Engineer: The target is a Sel1 repeat family protein from Sphingomonas kyeonggiensis.

Target sequence: MRIHLLLAATAGLFLTGAPPAVLETRASTAPYCGAAIVEISICLDWWMKRAEHDSLVAKARGGDRDAAATLAEFHMMAGEDRISHGWAVLAAERGHCPSIGGLLSRAEDRRDHAARRKWNQRFRWNKCDRSGARLAK

Starting binder: MKSRREREHDEAMDAFRELLEERGVDIDDEDLAEIIDLAMDGPVREFLRKAREALEGVSKEHRKEVLRYLQLFRWGGAGAIAFLRAFFLSR

Structure prediction before any mutation:
Amino acid sequence: MRIHLLLAATAGLFLTGAPPAVLETRASTAPYCGAAIVEISICLDWWMKRAEHDSLVAKARGGDRDAAATLAEFHMMAGEDRISHGWAVLAAERGHCPSIGGLLSRAEDRRDHAARRKWNQRFRWNKCDRSGARLAK
Amino acid sequence: MKSRREREHDEAMDAFRELLEERGVDIDDEDLAEIIDLAMDGPVREFLRKAREALEGVSKEHRKEVLRYLQLFRWGGAGAIAFLRAFFLSR
């Protein structure tokens, strides 16, 4: 019995490769403010379309350092600090100097000595400095 | 003698007064002090509500910018405001 279910699922994927993604497209234009904020009036300054957020996630998972940094800011603005931190780490591990600097400052503020040593080493290794910050403008 | 928290709050007040003056944004000191208190150790939902209320009537451009700086302070800490500008003000 389970073999028939697996074959049916596989056949459905081959025959209808686009429909599930297309059906989610309508929700993809809805404002997205992060999971913690339910009141749209609060998030008017940082919201994005769900499709935009999903695209950034796909790009960031595929190696796009700037997409990871954008997601870190979005989730920070939404007050989702743990999620923001995860995206900032991903950007920083890929050599994004502003993200490394932010994580270093956050580690110093939290007195997290292990994180401070890690991000200070990465800051020096990537040759980050105030010039890197100015290049970001 | 000031505690670390009091020094960080004073430093943030000075930094944000300067930012607000540069942008022509008018938030009175009492409201700004409360927003900074909430950023340091208050609930994020109350921080967002109070910051939004204080920025009511401000142009969207200036409101977004001030809110981004406040969030940088909340997320990264007082000692990093200038340093964090590059992280979150990037294009």

Analyst: Every structure and every effect on binding discussed here is predicted by computation, not measured.

Engineer: The first step changes the binder by L67K and R74E. What do the old residues touch, and what happens?

Analyst: Binder L67 rests against target W46 and M77, while R74 forms a salt bridge with target D81 and a hydrogen bond to the M76 backbone. The variant is predicted to bind far worse than the start and has no reliable placement. Glutamate may repel D81, and lysine may suit a nonpolar patch poorly, but the effects cannot be separated.

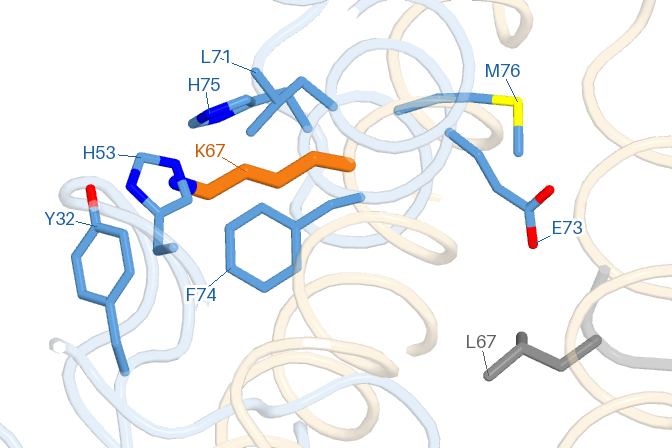
L67K is overlaid on the earlier pose near target E73 and M76, with the old side chain gray, the new one orange and target residues blue. Only one of the repeated predictions is pictured each time, with dashes for its possible hydrogen bonds; the description keeps to bonds found in a majority of the models.

Engineer: What about R4K with G76A?

Analyst: Binder R4 lies against the similarly charged target R111, and G76 grazes target S105, R106 and D109. The pair ranks about level with the start, which stays. A76 now meets target R106, but binder W75 loses its hydrogen bond to target S84, so small effects may cancel. K4 keeps a positive charge near R111.

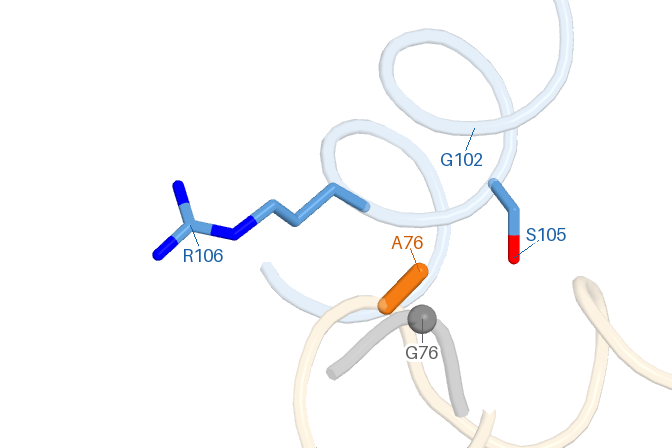
G76A is shown with target G102, S105 and R106.

Engineer: How do R45Q and R63E fare?

Analyst: Binder R45, in helix 3, hydrogen-bonds to the backbone of target A36, and R63, in helix 4, pairs with target D45. This step ranks lower than the start. The binder shifts, with Q45 bonding to the target V38 backbone and E63 touching L44. Replacing a salt bridge with an acid near D45 is a plausible cost.

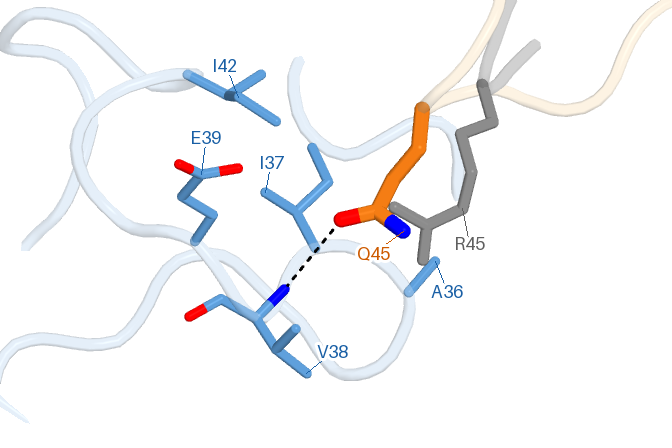
R45Q is shown with target A36, V38 and I42.

Engineer: And G76W with R91D?

Analyst: Binder G76 sits lightly by target S105 and R106, and the loop residue R91 has no lasting contact. These changes are expected to hurt. W76 reaches target G102 and makes a backbone hydrogen bond to S105, but the binder moves, and its R74 and W75 lose hydrogen bonds to target M76 and S84. The large ring probably displaces its neighbors.

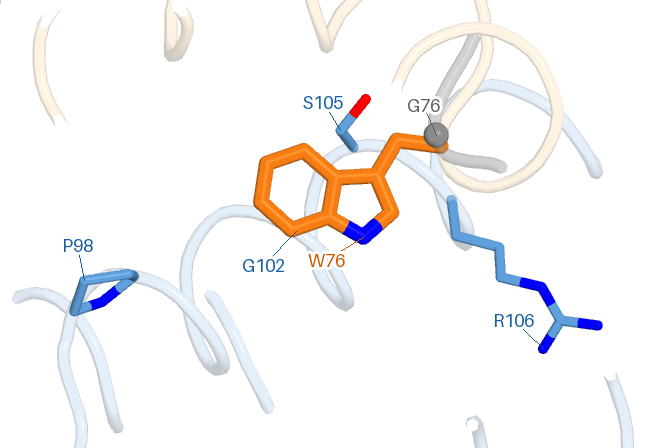
G76W is shown with target G102, S105 and R106.

Engineer: What comes of Q71N with G76A?

Analyst: Binder Q71 lies against target M76 and M77 and hydrogen-bonds to their backbones, while G76 has only its glancing contacts. The pair ranks higher than the start and becomes the best design so far. N71 keeps the packing without those bonds, and A76 gains a backbone hydrogen bond to target S105. Binder L67 moves from target W46 and M77 to D45. Since G76A brings no gain alongside R4K, the shorter asparagine may let helix 4 settle differently, but neither change can take sole credit.

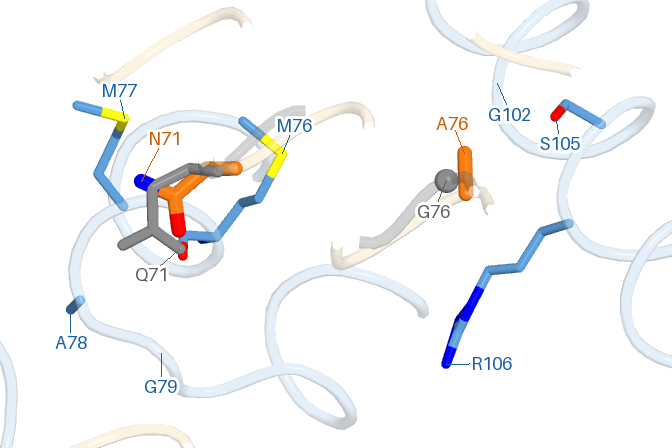
Q71N and G76A are shown with target M76, M77, S105 and R106.

Engineer: Building on that, what do A76L and F83I do?

Analyst: Binder A76 has its bond to target S105, and F83, in helix 5, covers target G101. The variant ranks far lower. L76 touches target G102 and I83 touches L135, while binder W75 loses its G102 contact and its backbone bond to target R106. Bulk at position 76 may again disturb the tryptophan, though losing the phenylalanine ring could also matter.

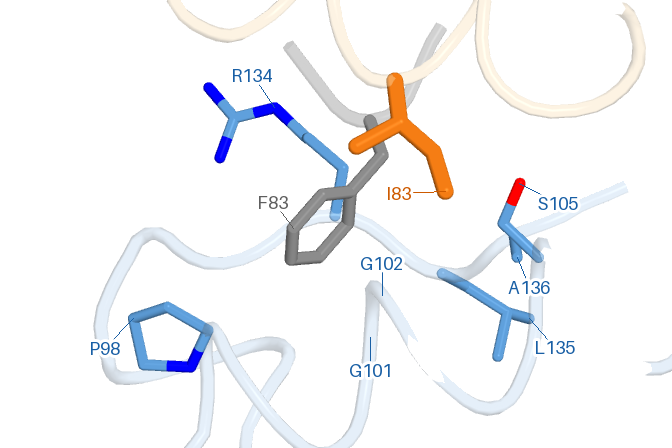
F83I is shown with target P98, G101 and L135.

Engineer: How about L67A and F87M?

Analyst: Binder L67 leans on target D45, and F87 just brushes target P98. Predicted binding is about the same, and neither change is kept. A67 only skims target M77, and M87 finds no regular partner, suggesting that neither large side chain contributes much in this design.

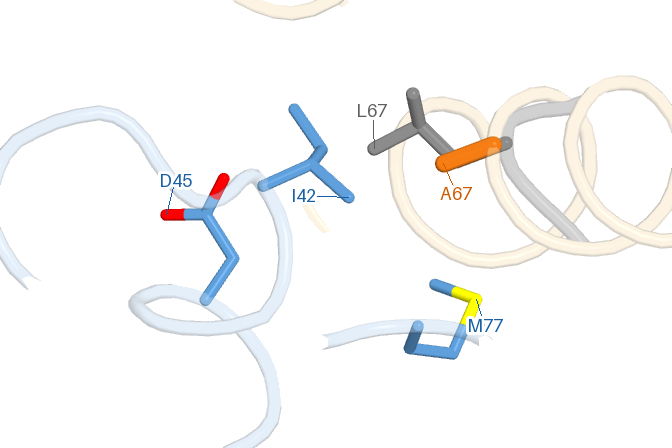
L67A is shown with target I42, D45 and M77.

Engineer: What happens with L48A and N71T?

Analyst: Binder L48 loosely borders a target patch including I37, I42 and W46, and N71 rests on target M76 and M77. The ranking hardly moves, so the best design so far stands. A48 remains marginal and T71 keeps both methionine contacts, so another compact polar residue seems acceptable at 71.

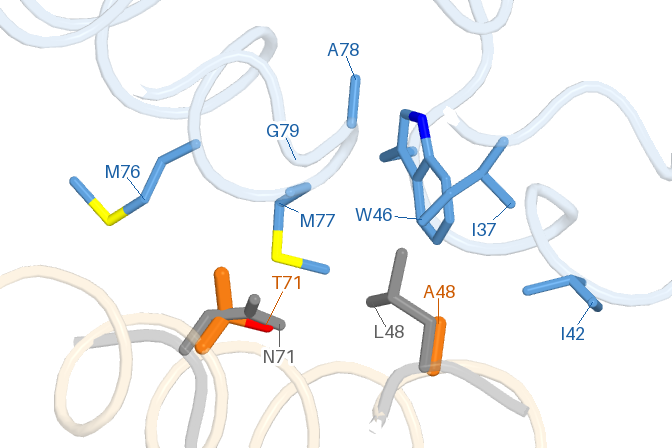
L48A and N71T are shown with target I42, W46, M76 and M77.

Engineer: The next step pairs V44F with K64R. What does that do?

Analyst: Binder V44 touches target G79, and K64 scarcely reaches target D45 and M77. This variant is predicted to bind better, and both changes carry forward. F44 spreads over target A78 and G79. R64 lies against target D45, hydrogen-bonds to its backbone and forms a salt bridge with E73. A flat ring can cover small residues, and arginine's broad charged tip can serve several partners, so either or both could explain the gain.

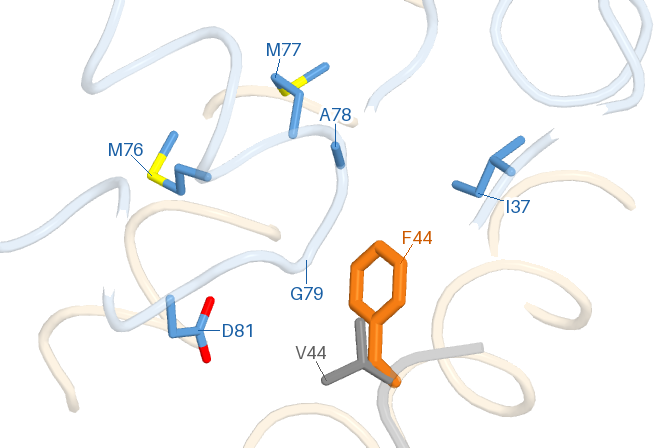
V44F is shown with target I37, A78 and G79.

Engineer: From there, what about R4K and A86M?

Analyst: Binder R4 is near target R111, and A86 touches target G132. The result ranks about even with the best design so far and is set aside. K4 leaves the like charges together, and M86 contacts target F123 instead, apparently a neutral trade.

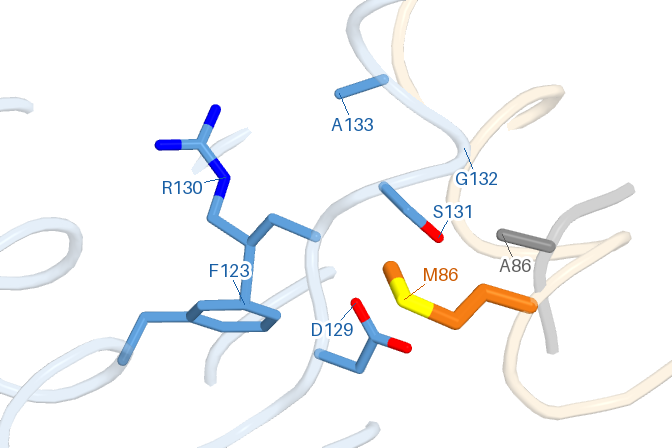
A86M is shown with target F123, G132 and A133.

Engineer: And R63W with A82F?

Analyst: Binder R63 has its salt bridge to target D45, and A82 sits against target A136. The pair ranks worse. W63 still touches D45 but cannot pair with its charge, and F82 only grazes target G132 and A133. Binder A76 also loses its bond to target S105. The added rings probably fail to repay the lost polar contacts.

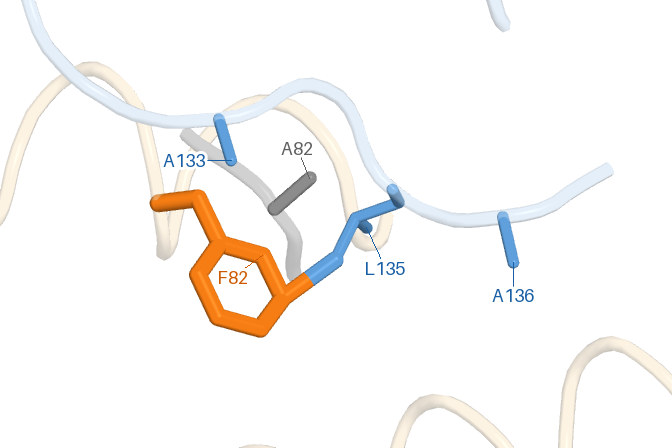
A82F is shown with target A133, L135 and A136.

Engineer: What do R4Q and A76H give?

Analyst: Binder R4 neighbors target R111, while A76 fits against target R106 and makes backbone hydrogen bonds with S105 and R106. The variant is predicted to bind far worse. Its placement is too uncertain to read contacts from. Crowding by histidine would fit the tryptophan and leucine results at 76, although R4Q cannot be excluded.

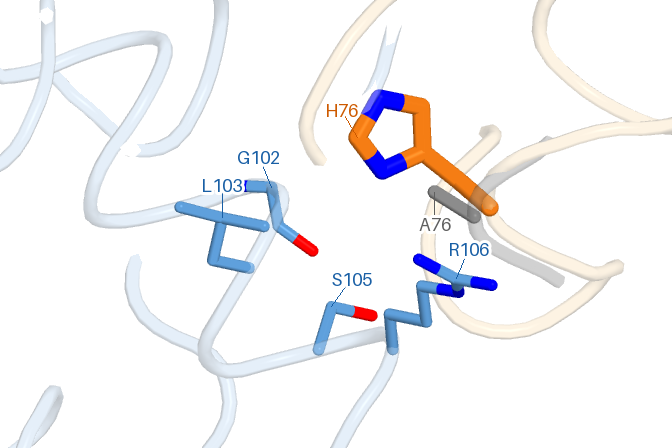
A76H is shown with target G102, S105 and R106.

Engineer: How does R4K do with R74Y?

Analyst: Binder R4 is still by target R111, and R74 links target D81 with the M76 backbone. This step ranks far lower, with no dependable bound arrangement. Because R4K appears in earlier pairs that make little difference, R74Y is the likelier cause. Tyrosine cannot supply the positive charge that complements D81.

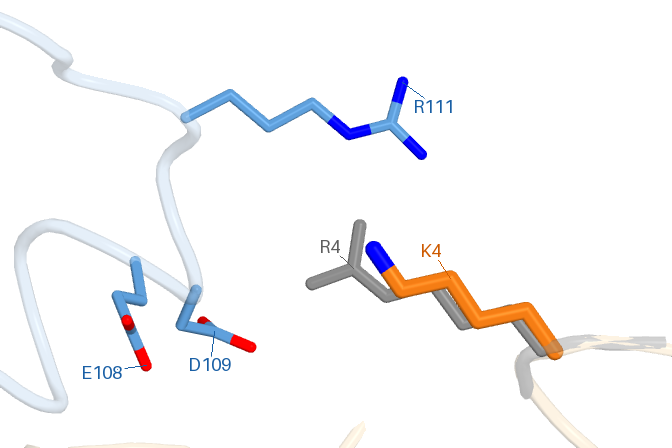
R4K is overlaid on the earlier pose near target E108, D109 and R111.

Engineer: What about R74T and A80Q?

Analyst: Binder R74 holds those same partners, and A80 makes a backbone hydrogen bond to target S105. The changes are expected to hurt greatly, and the binder's position is again unresolved. Threonine is uncharged and probably too short to stand in for arginine, while glutamine might add crowding near S105.

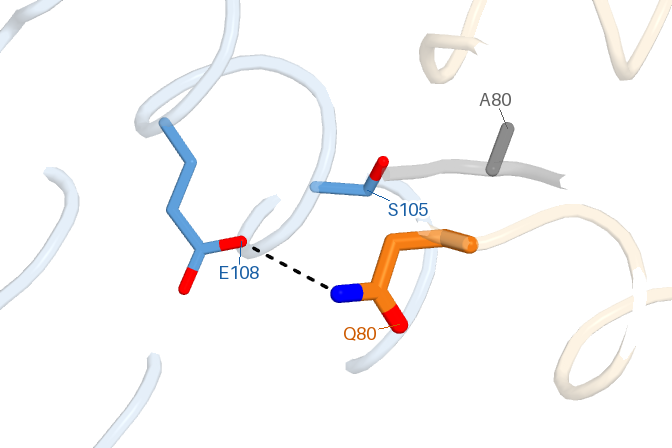
A80Q is shown with target S105 and E108.

Engineer: Where do F44S and R68F land?

Analyst: Binder F44 covers target A78 and G79, and R68 forms a salt bridge with target E73. The variant ranks much the same and is not adopted. S44 has no stable contact, but F68 lies against target E73 and M76, and binder P43 and L84 pick up target G79 and G101. This new packing may offset the losses, which include hydrogen bonds to target S105.

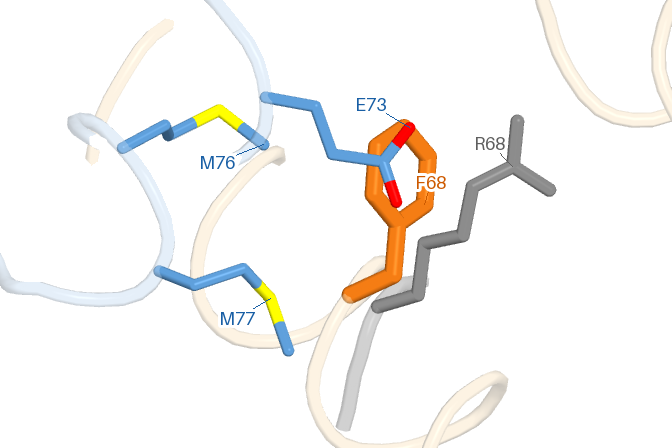
R68F is shown with target E73, M76 and M77.

Engineer: What is the effect of W75D and F87K?

Analyst: Binder W75 nestles among target M76, D81, H85, A88, G102, L103 and R106, and F87 now rests on target C97, P98 and A133. The pair ranks far worse. D75 forms salt bridges with target R106 and R110, and K87 touches S131, while binder A76 and A80 lose their bonds to target S105. The new charge pairs apparently cannot replace the packing of the aromatic rings.

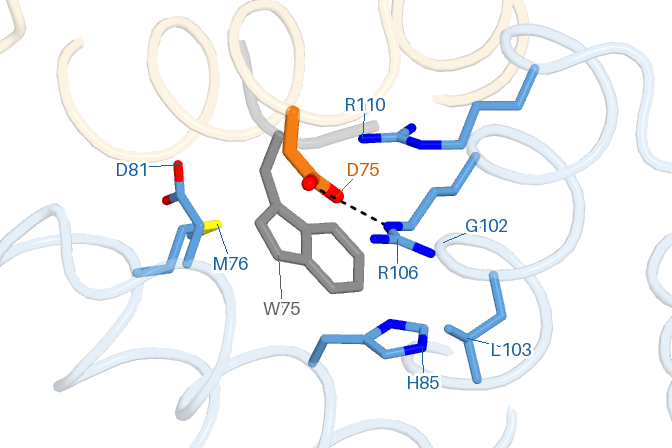
W75D is shown with target M76, H85, L103, R106 and R110.

Engineer: And L72A with A82W?

Analyst: Binder L72 touches target M76, and A82 touches target A136. Predicted binding is essentially unchanged, so the best design so far stays. A72 mostly lets go of M76, while W82 meets target A133 and binder R68 gains target M77. These may balance, and position 82 seems able to accommodate bulk.

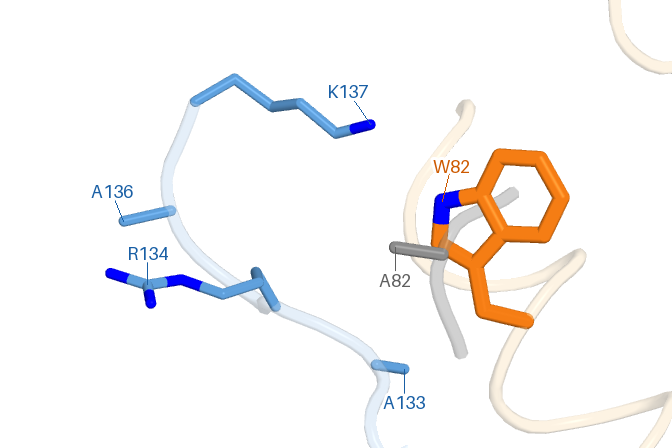
A82W is shown with target A133, R134 and A136.

Engineer: How do R63Y and R64S compare?

Analyst: Binder R63 pairs with target D45, and R64 engages both the D45 backbone and target E73. This variant ranks lower than the best design so far. Y63 still lies against D45, but S64 hardly reaches it. Both salt bridges disappear, which likely accounts for the decline.

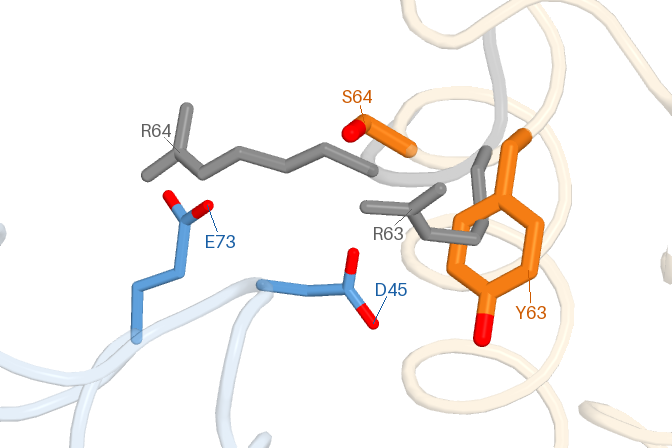
R63Y and R64S are shown with target D45 and E73.

Engineer: Which design comes out best overall?

Analyst: It is the one carrying V44F, K64R, Q71N and G76A. It ranks far better than the start, and its interface is predicted with confidence.

Final binder: MKSRREREHDEAMDAFRELLEERGVDIDDEDLAEIIDLAMDGPFREFLRKAREALEGVSKEHRREVLRYLNLFRWAGAGAIAFLRAFFLSR

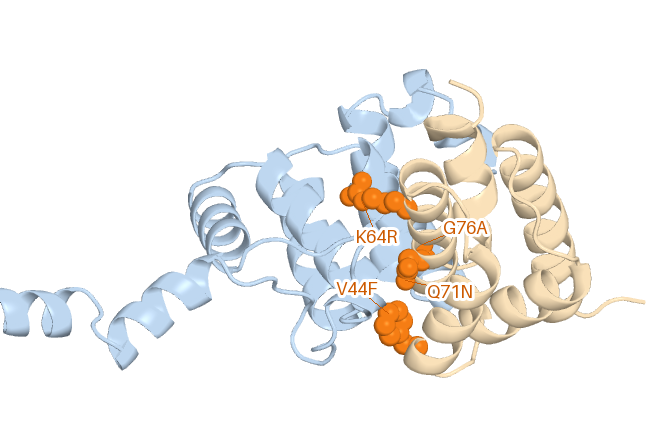
The whole final complex shows the target in pale blue and the binder in pale orange, with side chains that differ from the start as orange spheres.

Engineer: So what does this target want from a binder?

Analyst: The predictions favor an interface centered on binder helix 4, though the changes come in pairs, so each position's role is an inference. They favor tryptophan at 75, lodged among target M76, L103 and R106, and arginine at 74, facing target D81. Position 76 is best kept small, with alanine allowing backbone bonds to target S105 and R106. Arginines at 63 and 64 complement target D45 and E73, and a compact asparagine or threonine at 71 suits target M76 and M77.

Around that core, binder F44, F83 and F87 cover small target residues, although F44 and F87 can each be replaced in some pairs at little predicted cost. Binder positions 48, 68, 72, 82 and 86 also show some tolerance. The predictions argue against bulk at 76, against giving up the arginine at 63 or 74, and against trading the ring at 75 for a charge, even one that makes new salt bridges.